The target was an integron gene cassette protein from an unclassified Sphingomonas.

Target sequence: MLRGKNFATGSAGPILSEIAARVSKIAGPGAGDAFLYAEADDGWVAPFVFKDLAESVAYRMLEEDTLCAELSGEILNLWYSAPPDQKWNAVIMTVSGNTFDARFQYAEGWDESEDEADRCNRMVKAKFGDKPITYPTDPL

Starting binder: LKGSLPYTRTNFNEDGPVYHLIFSIKDEEEAEEIAEFIEEFQEEFGVEFEVSVEYDEKKGTYKFRVISRRIRELDKLERRLLRRFRQ

The predicted pose of the binder on its target:
Amino acid sequence: MLRGKNFATGSAGPILSEIAARVSKIAGPGAGDAFLYAEADDGWVAPFVFKDLAESVAYRMLEEDTLCAELSGEILNLWYSAPPDQKWNAVIMTVSGNTFDARFQYAEGWDESEDEADRCNRMVKAKFGDKPITYPTDPL
Amino acid sequence: LKGSLPYTRTNFNEDGPVYHLIFSIKDEEEAEEIAEFIEEFQEEFGVEFEVSVEYDEKKGTYKFRVISRRIRELDKLERRLLRRFRQ
Repeated sequence: MLRGKNFATGSAGPILSEIAARVSKIAGPGAGDAFLYAEADDGWVAPFVFKDLAESVAYRMLEEDTLCAELSGEILNLWYSAPPDQKWNAVIMTVSGNTFDARFQYAEGWDESEDEADRCNRMVKAKFGDKPITYPTDPL
Repeated sequence: LKGSLPYTRTNFNEDGPVYHLIFSIKDEEEAEEIAEFIEEFQEEFGVEFEVSVEYDEKKGTYKFRVISRRIRELDKLERRLLRRFRQ
């Protein structure tokens, strides 16, 4: 069972653990961390999943309807679980082995001129520095 | 897709999840090429997307939104876009 290090309130713990398990599955095997950046609001979620590799950080696609819908659904459950005065804009999660670390970003300081991808890129650079990001493409 | 990371938003409607592939293009000529590429993809693979393109005046970018109930079709498109248009 995955355990959160920065969890703030009681009802979100099991949901965070489920999210971490799904993030780990999508990110795939290997020693490096799995990383989630996700934005959410009433009725929608935009998740980004990455895997830390030796020389790069790999962006992972949500390849199947069930993987995408299940991860997004649990993140939305987390969002709804927050009290009205604690609704977050984004969740950032690192999964390391059998533990995870989660933190939230709120509306304060939010740059409305950025889109989800701009904010995600900034979070990935803050986490991984100069490591290049690799993207999936069709095979030849 | 110069510096832009395509991503997928999942919207949960009464009839289940609907996926939006979203990305932004600064160059008008590239945006036109991408729009044509998406039309060709739909014809080649027999897929029908709902596609919208809106100009964001504050950013000076063309924001694409490609909608489908099938994430795998959007993933295939995304991989081809990244291969063809990523620097």

All structures and binding changes were predicted by computer, not measured in the lab.

The first variant, R9N, changed an arginine in the binder's first strand that lay against target W44 and formed a salt bridge with target E116. The change lowered predicted affinity. The asparagine touched target W44 and A46 but made no salt bridge, which suggested that the position needed a long, positively charged side chain. The starting design remained the parent.

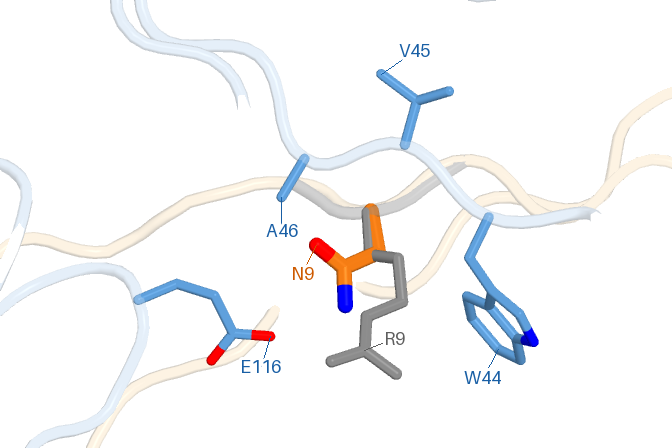
R9N is shown near target W44, V45, A46 and E116, with the old side chain gray, the new one orange and target residues blue. In every panel, a dashed line is a polar contact in that particular model; the discussion ignores those that don't recur across predictions.

R9Y/K59M changed the same arginine along with a binder loop lysine that paired with target D115 and D118. Under these changes, predicted affinity fell sharply. The binder could not be placed reliably, leaving its contacts unknown. Removing both positive charges facing this acidic stretch was a plausible cause.

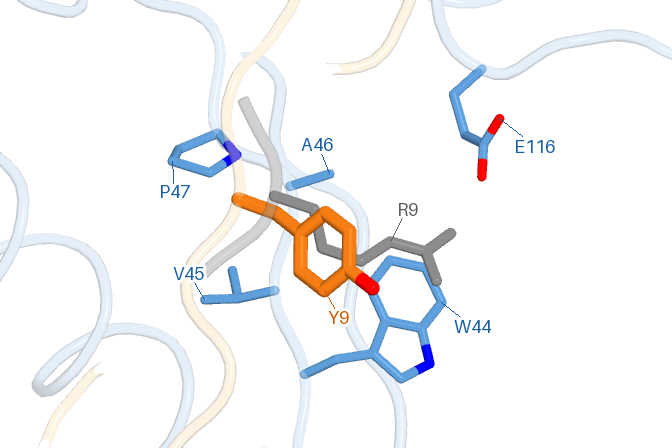
R9Y is shown with target W44, V45, A46, P47 and E116.

F12M replaced a first-strand ring that rested on S72, G73 and L76 of a target helix, while its backbone hydrogen-bonded to target G43. Upon this change, the complex was predicted to form less readily. Methionine kept the backbone bond and the contact with L76 alone, probably because a flexible chain covered the helix less fully than a flat ring.

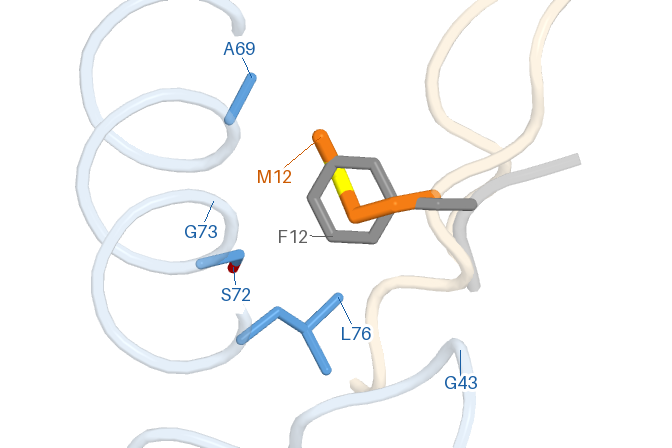
F12M is shown with target G43, A69, S72, G73 and L76.

L5F/P6I altered the binder's N-terminal loop, where L5 nestled against target F48, Y59 and Y135 and the backbone of P6 hydrogen-bonded to target Y59. The pair greatly reduced predicted affinity, and no dependable bound structure emerged. Phenylalanine may have crowded the aromatic site, or losing proline may have loosened the loop.

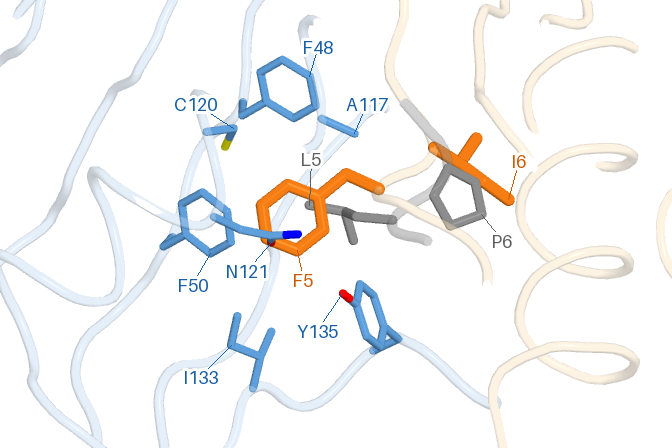
L5F/P6I is shown with target residues including F48, F50, C120 and Y135.

R72S/R80F changed two arginines in the binder's second helix. R72 only grazed target E63 and D65, and R80 had no lasting partner. Under these changes, predicted affinity hardly moved. The new residues were just as detached, which probably explained the tolerance, although binder R9 gained a contact with target A46. Neither change was kept.

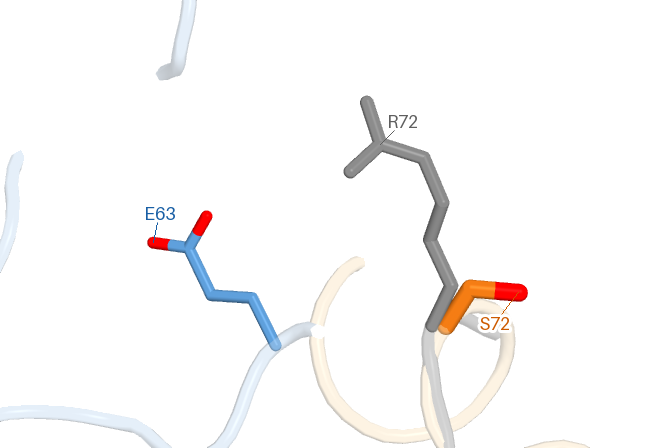
R72S is shown beside target E63.

L82N replaced a leucine in the same helix that leaned on target Y135. Upon this change, the complex was predicted to form more readily. Asparagine preserved that contact and added a hydrogen bond to the backbone of target P136, so its amide likely satisfied a polar group that leucine could not. Elsewhere, binder L5 reached target N121, and binder D75 bonded to the backbone of target E63. This variant became the parent.

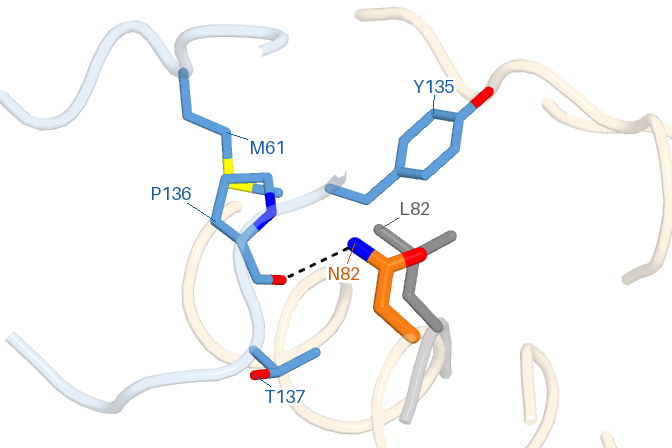
L82N is shown with target M61, Y135, P136 and T137.

K59S/N82L removed the binder lysine paired with target D115 and D118 and returned the asparagine bonded to target P136 to leucine. Together they lowered predicted affinity steeply. Serine found no stable partner, and leucine touched target Y135 and T137 without the hydrogen bond. Binder L5 also lost target C120 and N121, and binder P6 lost its bond to target Y59. The missing salt bridges and hydrogen bonds probably both contributed.

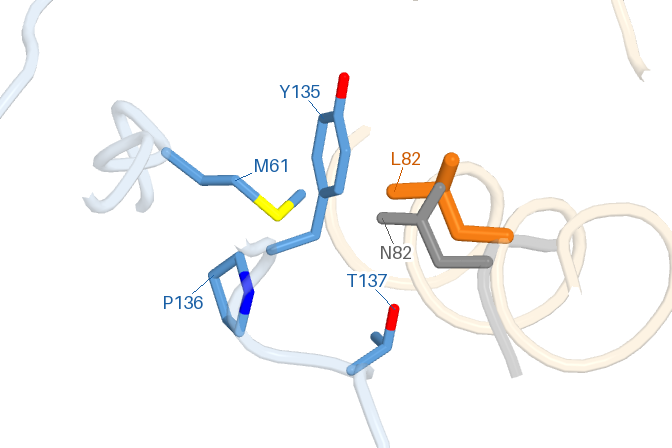
N82L is shown with target M61, Y135, P136 and T137.

G3Q/R86L changed the loops at both ends of the binder, where G3 brushed target N121 and R86 lay against target Y135. Under this pair, predicted affinity moved downward. Glutamine made no persistent contact, while leucine still met Y135. Binder Y19 gained a bond to the backbone of target D65, but binder L5 and N82 parted from target N121 and Y135, respectively. The cost may thus have been indirect, and could not be assigned to either change.

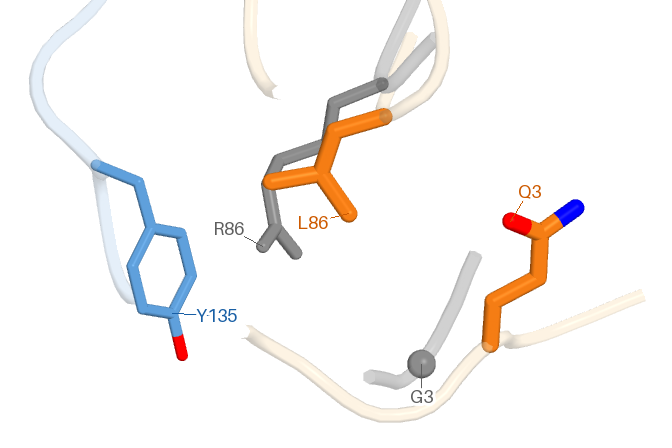
G3Q/R86L is shown with target Y135.

N82I replaced the binder asparagine that touched target Y135 and bonded to target P136. Upon this change, the complex was predicted to form far less readily. Isoleucine kept only the Y135 contact, and binder R79 and R83 both lost target T137. Besides lacking the amide, a beta-branched residue may have sat poorly in the helix and disturbed its neighbors.

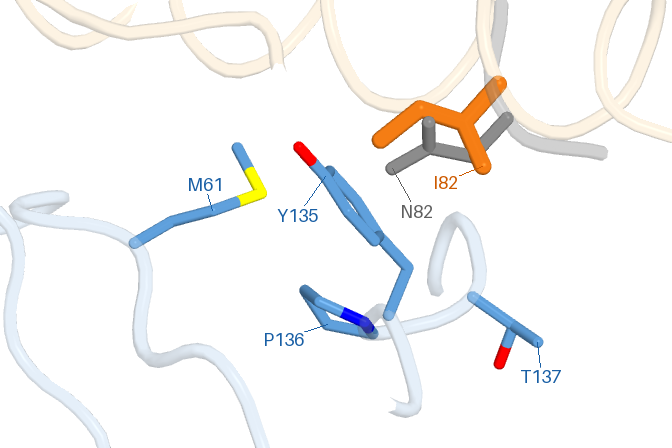
N82I is shown with target M61, Y135, P136 and T137.

R9H/K59E changed the binder residues that formed salt bridges with target E116 and with target D115 and D118. The pair cut predicted affinity severely, and the modelled arrangement was too uncertain to read contacts from. Histidine is mostly neutral and glutamate negative, so attraction to the acidic patch probably gave way to repulsion.

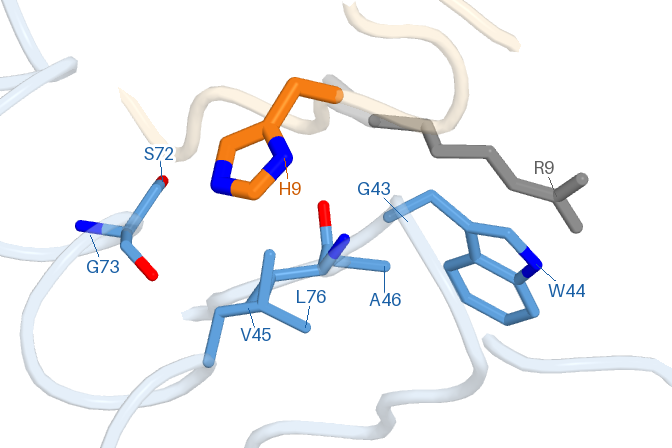
R9H is shown with the variant laid onto the parent's pose, near target residues including G43, W44, V45 and A46.

L5V shortened the binder loop leucine that contacted target F48, Y59, C120 and N121. Under this change, predicted affinity declined. Valine reached only F48, and binder I71 lost target C68. Hydrophobic character alone seemed insufficient without leucine's reach.

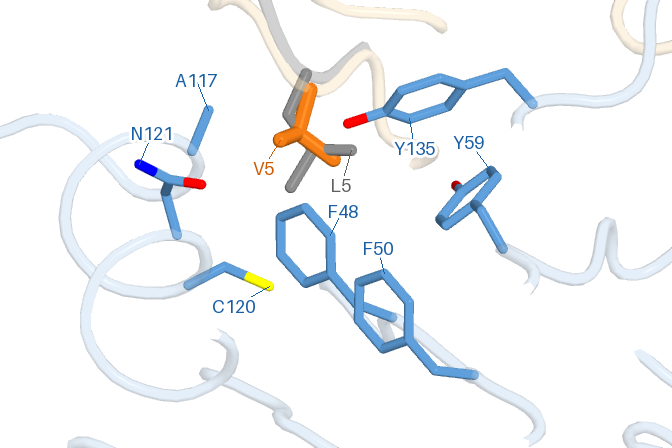
L5V is shown with target residues including F48, Y59, C120 and N121.

R9M/F12I changed two first-strand binder residues, the arginine at target W44 and E116 and the ring over target S72, G73 and L76. Upon these changes, the complex was predicted to form much less readily. Methionine retained W44 without the salt bridge, while isoleucine kept the backbone bond to target G43 but lost G73. A new bond from binder N11 to the G43 backbone apparently could not offset the lost charge and coverage.

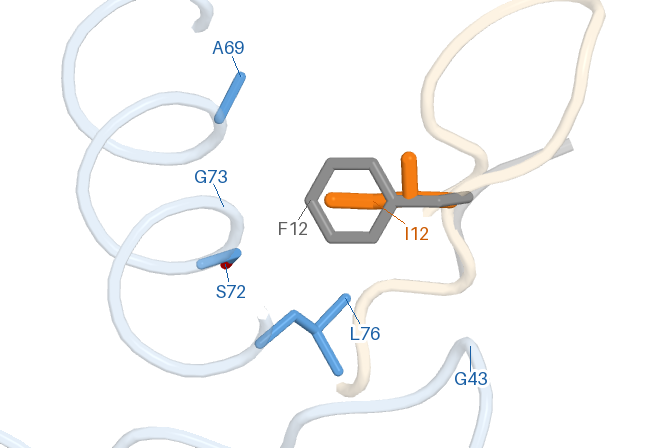
F12I is shown with target G43, A69, S72, G73 and L76.

G3D/R9K replaced the binder glycine that skimmed target N121 and the arginine at target W44 and E116. The pair raised predicted affinity. Lysine kept both the W44 contact and the salt bridge and also reached target A46, whereas aspartate had no steady partner. Binder N11 and H20 gained contacts with W44. However, binder D75 lost its bond to target E63 and sat near that residue's like charge, and binder R79 and N82 lost target M61 and Y135, respectively. A closer fit around W44 with the charge preserved was a plausible explanation, though neither change was tested alone. Both were carried into the new parent.

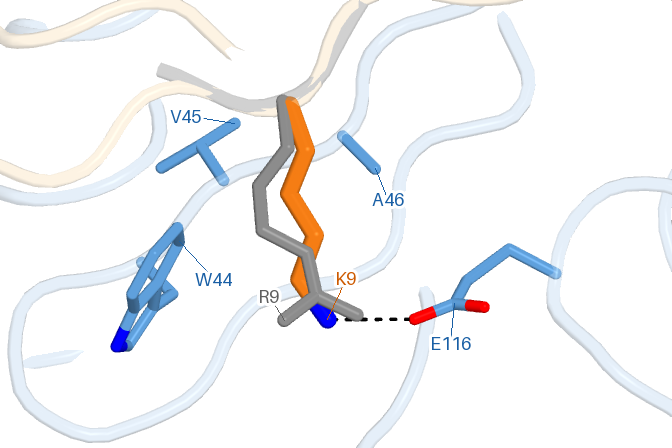
R9K is shown with target W44, V45, A46 and E116.

T10S/S24L changed a first-strand binder threonine, whose backbone paired with target V45, and a second-strand serine with no regular target contact. Under these changes, predicted affinity dropped sharply. No trustworthy placement of the binder resulted, so contacts could not explain the loss.

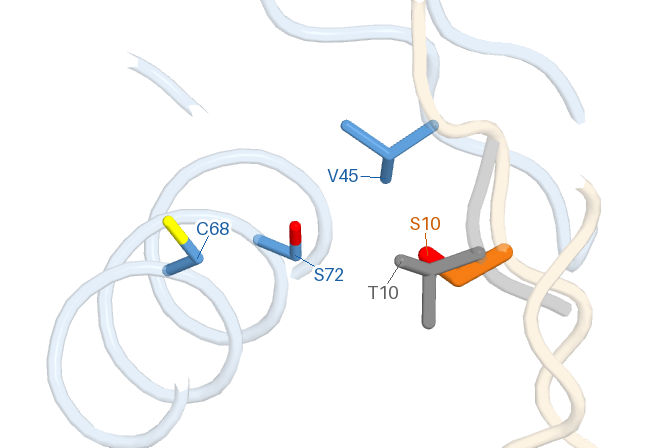
T10S is shown with target V45, C68 and S72.

L5I/R70H changed two binder loop residues. L5 sat among target F48, Y59, C120, N121 and Y135, while R70 only just reached target D65. Upon these changes, the complex was predicted to form far less readily, and its geometry was unresolved. Given L5V, a poor fit for beta-branching at position 5 seemed possible, but R70H could not be excluded.

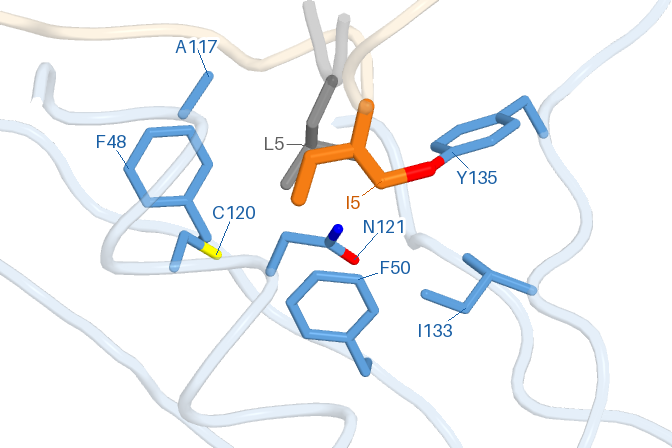
L5I is shown with target residues including F48, C120, N121 and Y135.

T10S alone removed a methyl group from the binder threonine paired with target V45. It lowered predicted affinity greatly, so it could have accounted for the T10S/S24L result. The backbone bond survived, but binder Y19 lost target C68, and binder I71 lost both target E64 and its hydrogen bond to target D65. Threonine favors strand structure and may have steadied this part of the binder against the target helix.

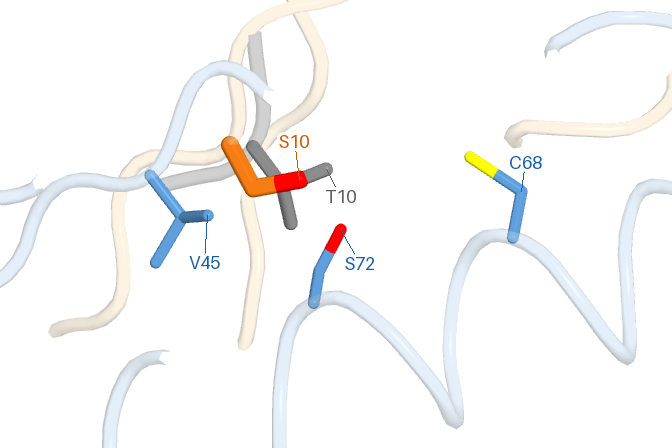
T10S is shown beside target V45, C68 and S72.

T8Q/R79K changed a first-strand binder threonine in light contact with target V45, A46 and P47, along with a second-helix arginine. That arginine formed a salt bridge with target E63, lay along target P136, T137 and D138, and shared a backbone hydrogen bond with D138. Under this pair, predicted affinity fell steeply. The binder shifted, leaving glutamine grazing target A46, P47 and A69 and lysine touching only D138. Binder L5, Y19 and I71 lost target N121, C68 and E64, respectively. Losing the arginine's network was a likely cause, though the strand change may also have moved the binder.

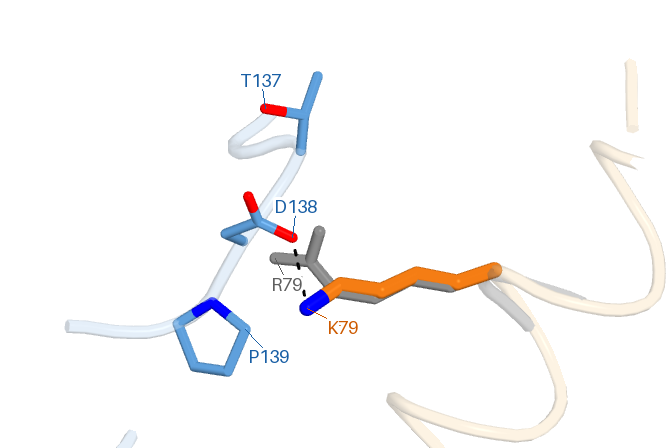
R79K is shown with the parent laid onto the new pose, near target T137, D138 and P139.

The best design was G3D/R9K/L82N, which had a confidently modelled interface and was predicted to bind far better than the starting binder.

Final binder: LKDSLPYTKTNFNEDGPVYHLIFSIKDEEEAEEIAEFIEEFQEEFGVEFEVSVEYDEKKGTYKFRVISRRIRELDKLERRLNRRFRQ

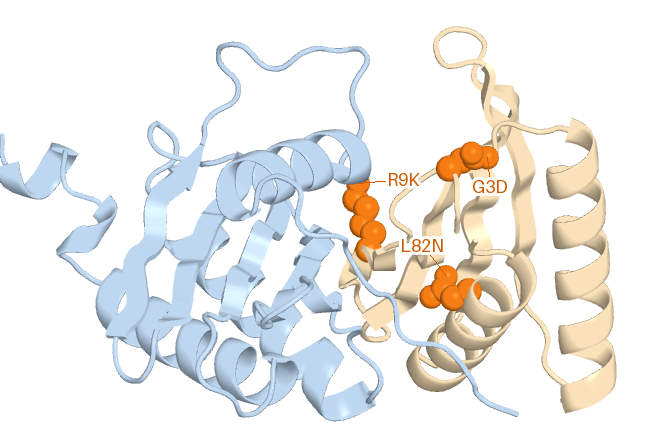
The whole final complex is shown with the target pale blue, the binder pale orange and the side chains that differ from the start as orange spheres.

Overall, the predictions favored a binder strand paired with the backbone of target G43 and V45, carrying threonine at position 10 and phenylalanine at 12 to cover the target helix. They favored positive charges at binder positions 9 and 59, both lysine in the best design, facing target D115, E116 and D118. Leucine suited binder position 5 beside target F48 and Y59, while the target's C-terminal loop preferred asparagine at binder position 82 and probably arginine at 79. Binder Y7, Y19 and I71 also supported the interface but were never varied, and binder R80, replaceable early on, ended in a salt bridge with target D138. The predictions argued against removing or reversing the charges at 9 and 59, trimming or reshaping the side chains at 5, 10 and 12, and putting a hydrophobic residue at 82, where the target's backbone offered a hydrogen bond.